# Tuning a nanobody against NusB

The surface covered by this nanobody lay across several helices of NusB, a transcription antitermination protein from Alphaproteobacteria, and extended onto a neighbouring strand and loops. It offered aromatic and aliphatic side chains for packing, interspersed with polar groups and exposed backbone.

Target sequence: MSVAVGAHSGREAARLMAVQALYQMDIAATPLEKIIEEFNTYRLAFPIETADGPVETVDAKDNFLDADRDHFEALLRGVVDEQRQIDKAINDLLREGWVLRRLDITLRAIMRAGTFELMFCKDIPAKVCISEYTSMAHAYFNAPEAGMANAIFEKIANSVRP

Starting nanobody: QVQLVESGGGLVQAGGSLRLSCAASGRASDILLVGWFRQAPGKEREIVGAIFVHFRIAYYADSVRGRVTISRDYAQNTVYLQMNSLKPEDTAVYYCAAAQKRGFLFFYYPKAYAYWGQGTQVTVSS

Co-folded model of the target and the binder:
Amino acid sequence: MSVAVGAHSGREAARLMAVQALYQMDIAATPLEKIIEEFNTYRLAFPIETADGPVETVDAKDNFLDADRDHFEALLRGVVDEQRQIDKAINDLLREGWVLRRLDITLRAIMRAGTFELMFCKDIPAKVCISEYTSMAHAYFNAPEAGMANAIFEKIANSVRP
Amino acid sequence: QVQLVESGGGLVQAGGSLRLSCAASGRASDILLVGWFRQAPGKEREIVGAIFVHFRIAYYADSVRGRVTISRDYAQNTVYLQMNSLKPEDTAVYYCAAAQKRGFLFFYYPKAYAYWGQGTQVTVSS
């Protein structure tokens, strides 16, 4: 059995969903249970691309990887339940002039979700958590923000994952 | 600035297929998210699907599940919406929209998108 190179996992999709949900909760004050219900109606799919351009498929089922819904809910509920502890861990490590409340809302969501995984999902290797959320930060932001997030994730991991 | 131009709309019989294109120009390298929306007469604009261009992850609304695919061509800065098994209920003006980094809102929410095309009409006859 082999794992396809470049294939996305259900946990990758779950992490992105969780960051989007956290963003909405932060900006719109949407209740947790309502946001979970809304996001469970969406289907994530991984489009197939080749060196020659996009590959179109007639049946999306063949190119579809379901998000890990349990992980999505665990991230979202976990960040809400542990937010004070998570925010403190992040704020203690922010450089002078950076404050969690004043970070871009999406960056804040990435940092909260990543910190939750590092602190509370110890069955997931620390370097996987750091790599996944740092890559997400790079997709949303420029190098300084992604670098800051990576550095903070590494420091948190060193503290909670001896 | 990003400018978006849709094409590929038209008249098609039920059961048929269409491929919509959304060509981006300007500062297209800053695009994080491209969404496809549709608006039928008398109805609110609704999401059809969206793609996070750097993650290779797309979202699809339940109403089109299994019938649409979003893909992209990086060389031409173009995102496609392939629609199959079209139904009369799919009749609408279809819009593409784009969000850049740092301005991202909730992906199914029209206000998440700073840039919009003019729309292309899709009409599905019975």

Every complex described here was modelled and every binding outcome predicted, with nothing measured. Residues are numbered sequentially along each chain, without an antibody numbering scheme.

The starting nanobody made most of its contacts through two binding loops, CDR2 and CDR3. Each variant was compared with the current lead, the best design up to that point.

## Phe52Val

Phe52, in the binder's CDR2, rested against target Leu16 and Gln20. Swapping it for valine gave a variant that was inferior by the score. No reliable binding pose emerged, perhaps because valine was too short to fill the ring's space.

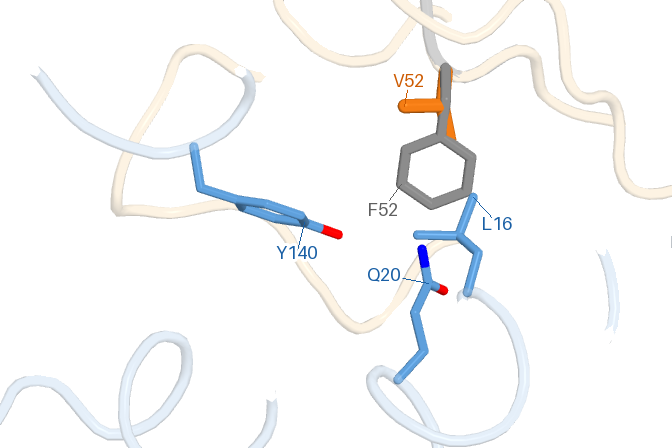
Phe52Val beside target Leu16, Gln20 and Tyr140, with the old side chain gray, the new one orange and target residues blue. Throughout, dashed lines are the polar contacts of just the one model drawn; the discussion ignores those that don't recur across predictions.

## Arg102Ile

Isoleucine replaced CDR3's Arg102, which lay against target Phe141. This variant was inferior by the score and could not be placed with confidence. A branched hydrocarbon may have been a poor substitute for arginine's reach and charge.

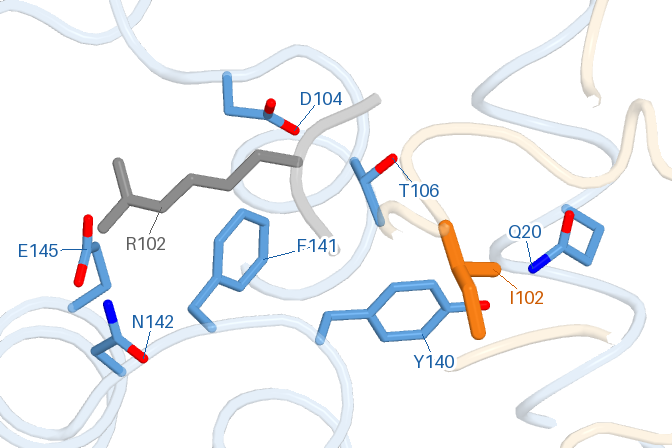
Arg102Ile, laid onto the earlier pose, near target Phe141 and Glu145.

## Ile51Ala

Ile51 in CDR2, which only grazed target Pro47, was shortened to alanine. The score was essentially unchanged, and the current lead stayed. Alanine made no lasting target contact, suggesting that the original one had contributed little.

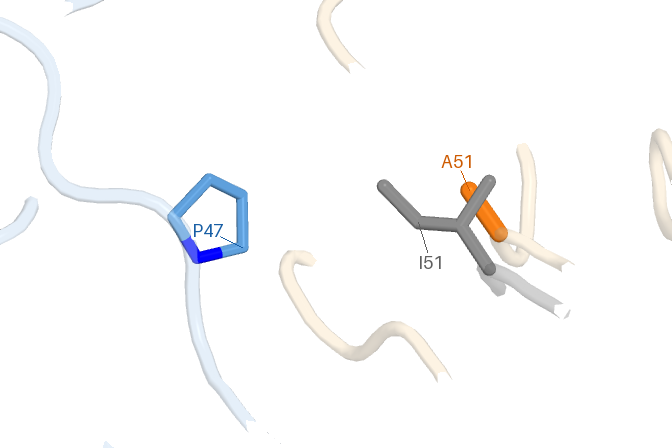
Ile51Ala beside target Pro47.

## Phe52Ile

The binder's Phe52 ring, lying on target Leu16 and Gln20, was next exchanged for isoleucine. The result was inferior by the score, with no dependable pose. Hydrophobicity alone apparently could not replace a large, flat ring.

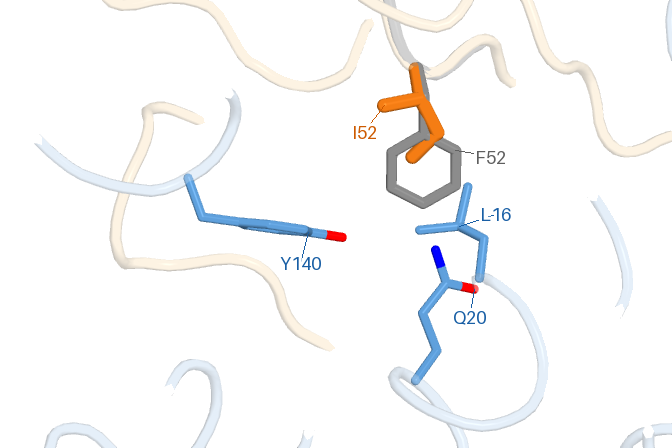
Phe52Ile beside target Leu16, Gln20 and Tyr140.

## Phe55Tyr

Phe55 in CDR2 touched target Leu16, Met136 and Ala139 and made a backbone hydrogen bond to His8. Tyrosine in its place proved inferior by the score. The pose was uncertain, but the added hydroxyl may have been costly to bury in this nonpolar patch.

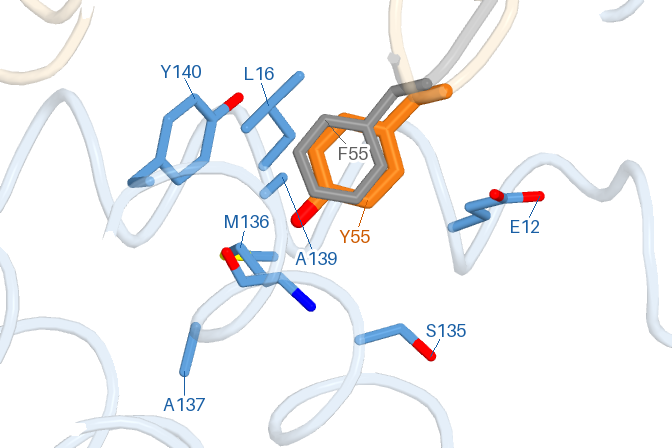
Phe55Tyr among target Leu16, Met136 and Ala139.

## Leu105Pro

Proline replaced CDR3's Leu105, which leaned on target Tyr23. This variant was far superior by the score and became the current lead.

Pro105 made a backbone hydrogen bond to target Gln20. Elsewhere, binder Arg56 gained a salt bridge to target Glu49, Arg65 bonded to the backbone of target Arg43, and Phe106 reached target Tyr42. Binder Tyr60 and Tyr108 lost contacts with target Ala45 and Gln24, respectively. Proline restricts backbone rotation, so it may have held CDR3 in a shape suited to the site.

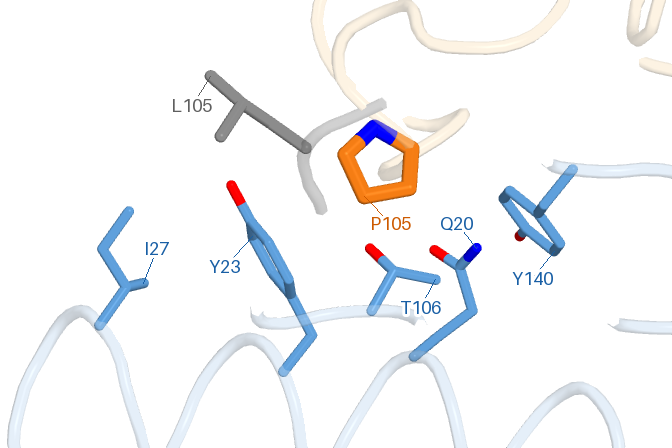
Leu105Pro near target Gln20, Tyr23 and Tyr140.

## Arg56His, Tyr59Leu and Pro105Leu

These swaps altered binder Arg56, paired with target Glu49; Tyr59, lying on target Tyr42; and Pro105, bonded to target Gln20. Together they were inferior by the score and were dropped.

His56 made a hydrogen bond in place of the salt bridge, Leu59 touched target Leu44, and Leu105 returned to target Tyr23. Losing proline plausibly contributed, although its effect was not separated from the others.

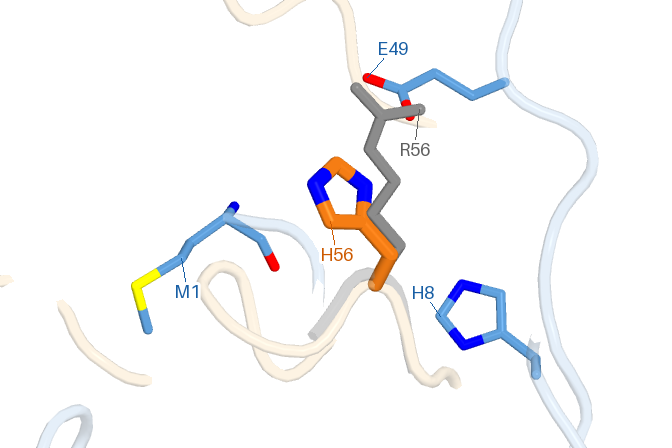
Arg56His near target His8 and Glu49.

## Phe52Tyr

In the current lead, Phe52 contacted target Leu16. Swapping it for tyrosine left the score about level, and the change was not kept. Tyr52 preserved the packing and added a hydrogen bond to target Gln20, which suggested that the ring mattered more than the hydroxyl.

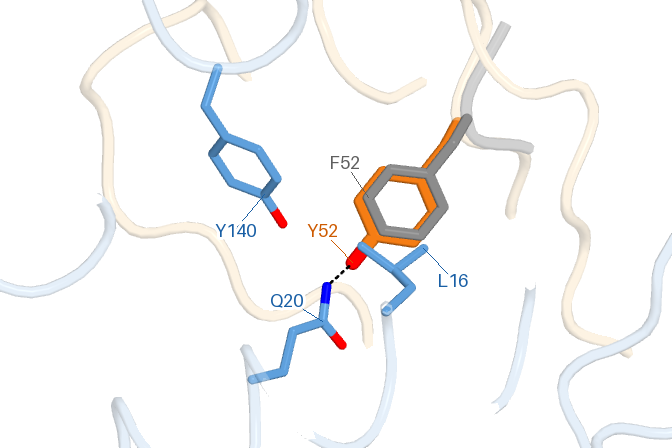
Phe52Tyr beside target Leu16, Gln20 and Tyr140.

## Phe55Leu, Phe104Tyr, Phe106Tyr and Lys111Ser

Before these swaps, binder Phe55 covered target Ser135, Met136 and Ala139. In CDR3, Phe104 touched target Tyr23, Phe106 touched target Gln20, Phe39 and Tyr42, and Lys111 had no stable partner. The combination was superior by the score, and all four swaps were carried forward.

Leu55 nestled against target Leu16, Met136 and Ala139, keeping that contact nonpolar. Tyr104 stayed on target Tyr23 and Tyr106 on target Phe39, while Ser111 remained unengaged. The contacts did not reveal which swap helped.

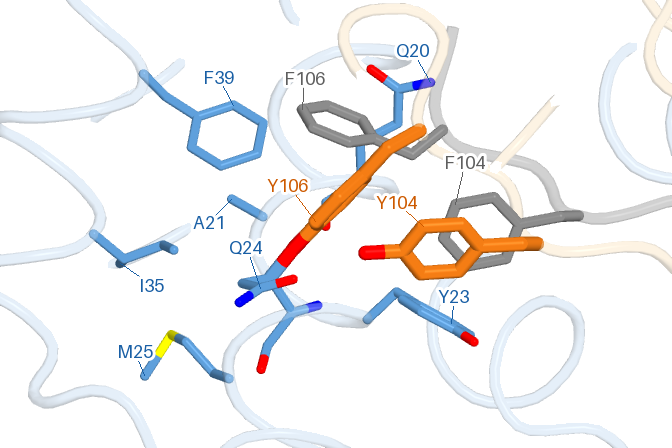
Phe106Tyr and Phe104Tyr near target Gln20, Tyr23, Gln24 and Phe39.

## Arg102Gly, Pro105Phe and Phe107Met

Three CDR3 residues changed together. Arg102 had shared a backbone hydrogen bond with target Tyr140, touched Phe141 and formed a salt bridge with Glu145. Pro105 had engaged target Gln20, Tyr23 and Tyr140, and Phe107 had covered target Gln20, Tyr42 and Leu44. By the score, this variant was far inferior.

Gly102 kept only the backbone bond, Phe105 lacked proline's hydrogen bond to target Gln20, and Met107 merely brushed the surface. Lost charge pairing, poorer packing and a looser loop could all have contributed.

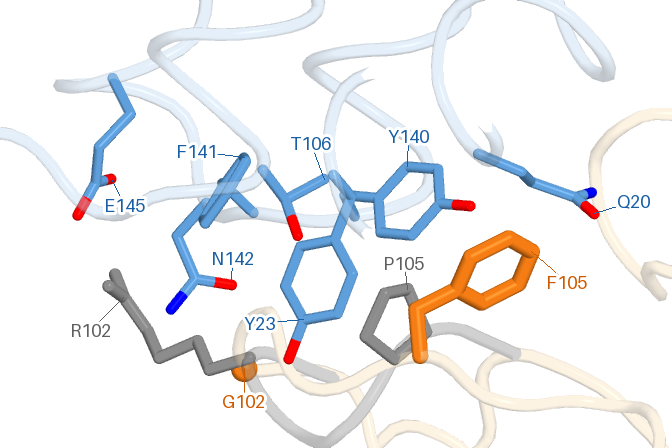
Pro105Phe and Arg102Gly near target Gln20, Tyr140, Phe141 and Glu145.

## Ala28Thr, Phe52Tyr and His54Thr

Of the binder residues swapped here, Ala28 in CDR1 made no persistent contact, Phe52 lay on target Leu16, and His54 skimmed target Ala139. The variant was superior by the score and took over as the current lead.

Tyr52 again bonded to target Gln20, and binder Pro105 gained a backbone hydrogen bond to target Tyr140. Neither threonine added a contact. Since Phe52Tyr alone had been neutral in an earlier lead, the gain may have depended on the threonines or on the changed background.

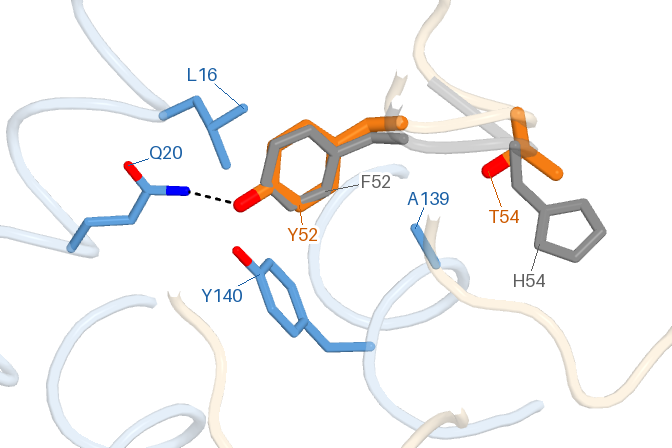
Phe52Tyr and His54Thr near target Leu16, Gln20 and Ala139.

## Leu55Tyr, Lys101Val, Arg102Asn and Pro105Met

Binder Leu55 had occupied the patch around target Met136, and Lys101 had hydrogen-bonded to target Asn142 and the His138 backbone. Arg102 had held target Tyr140, Phe141 and Glu145, while Pro105 met target Tyr23 and Tyr140. Replacing all four was far inferior by the score.

No trustworthy pose remained to inspect. Tyrosine at 55 and removal of Arg102 had each been unfavorable alone, so several penalties may have combined.

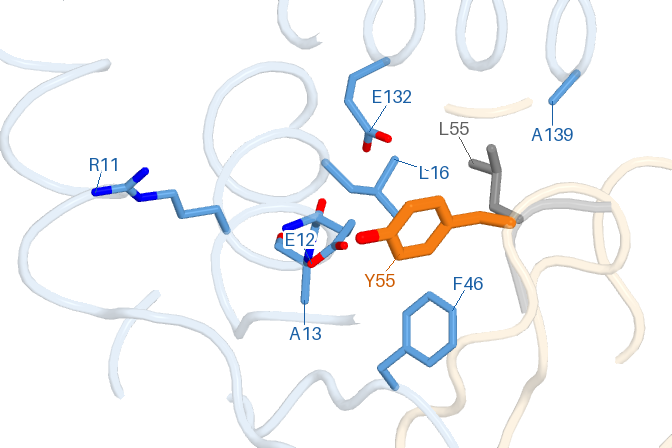
Leu55Tyr, laid onto the earlier pose, near target Glu12, Leu16 and Ala139.

## Leu32Ile, Ala58Thr, Tyr104Phe and Tyr106Arg

In the current lead, Leu32 touched target Ala139 and Tyr140, and Ala58 paired backbone to backbone with target Ala45. Tyr104 and Tyr106 combined ring packing with hydrogen bonds to target Gln24 and Tyr42, respectively. The four swaps produced a far inferior variant by the score.

The nanobody adopted a different pose. Ile32 kept the same partners, but Thr58 left the strand for target Gly6 and His8. Phe104 packed broadly without the hydrogen bond, and Arg106 formed a salt bridge with target Glu38. The new contacts apparently did not compensate for those lost.

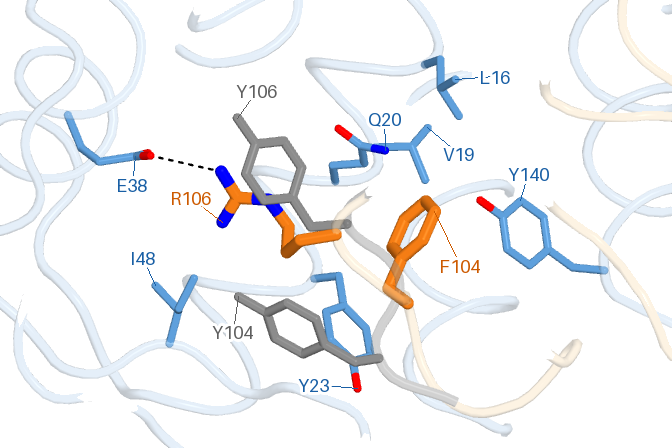
Tyr104Phe and Tyr106Arg near target Tyr23, Glu38 and Ile48, with the old binder laid onto the new pose.

## Arg102Gly, Tyr104Phe and Tyr108Thr

This variant changed binder Arg102, which engaged target Tyr140, Phe141 and Glu145; Tyr104, which met target Tyr23 and Gln24; and Tyr108, which rested on target Tyr42. It came out far inferior by the score.

Gly102 retained only its backbone bond, and Phe104 made glancing contacts with no hydrogen bond. Thr108 still reached target Tyr42, but binder Pro105 lost its bond to target Tyr140. CDR3 had probably lost several supports at once.

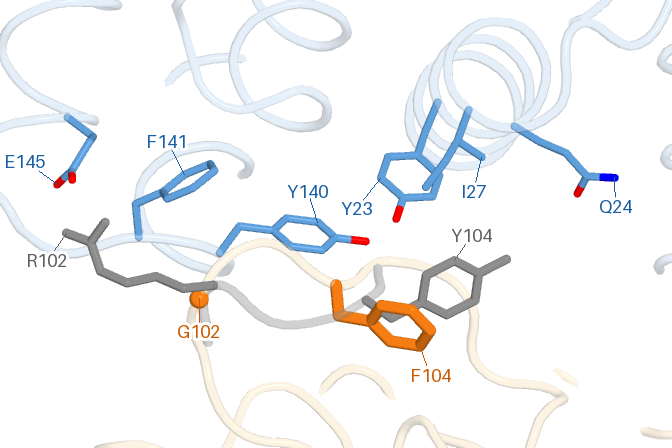
Arg102Gly and Tyr104Phe near target Tyr23, Gln24, Phe141 and Glu145.

## Ala114Asp

Aspartate replaced Ala114, a CDR3 residue with no consistent target contact. The swap was far inferior by the score. Asp114 made no such contact either, so the interface offered no explanation; the new charge may have disturbed the loop's own structure.

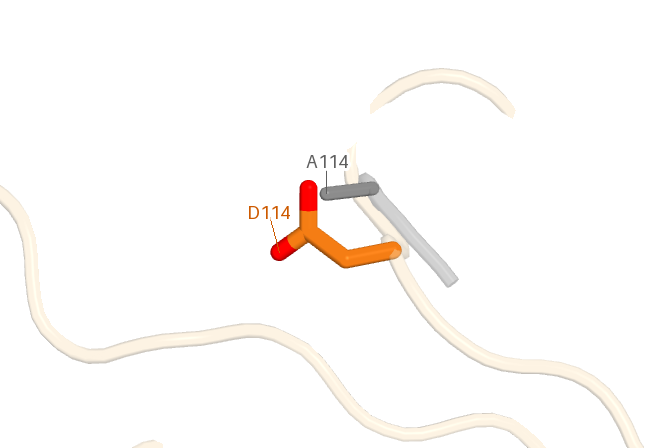
Ala114Asp, with no target residue close enough to be drawn.

## The resulting design

The best design was the lead established by Ala28Thr, Phe52Tyr and His54Thr. It also carried Phe55Leu, Phe104Tyr, Leu105Pro, Phe106Tyr and Lys111Ser. It was far superior to the starting nanobody by the score, and its interface was predicted with confidence.

Final nanobody: QVQLVESGGGLVQAGGSLRLSCAASGRTSDILLVGWFRQAPGKEREIVGAIYVTLRIAYYADSVRGRVTISRDYAQNTVYLQMNSLKPEDTAVYYCAAAQKRGYPYFYYPSAYAYWGQGTQVTVSS

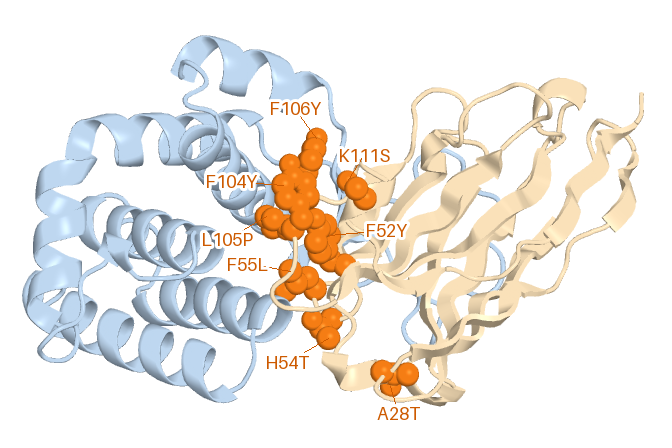
The final complex, with the target pale blue, the binder pale orange and side chains that differ from the start as orange spheres.

## What NusB wants from a binder

In CDR3, the predictions most clearly favored proline at 105, against target Tyr23 and Tyr140. They also favored arginine at 102, long enough to lie along target Phe141 and pair with Glu145. Aromatic residues at 104, 106, 107 and 108 covered target Tyr23, Phe39 and Tyr42, although none was tested alone.

In CDR2, the predictions favored an aromatic ring at 52, over target Leu16, and nonpolar leucine or phenylalanine at 55, beside target Met136 and Ala139. The best model also retained the salt bridge from Arg56 to target Glu49, the backbone pairing of Ala58 with target Ala45, and the hydrogen bonds from Lys101 to target His138 and Asn142.

Single swaps argued against valine or isoleucine at 52, tyrosine at 55, isoleucine at 102 and aspartate at 114. More broadly, the predictions disfavored every variant that gave up Arg102 or Pro105.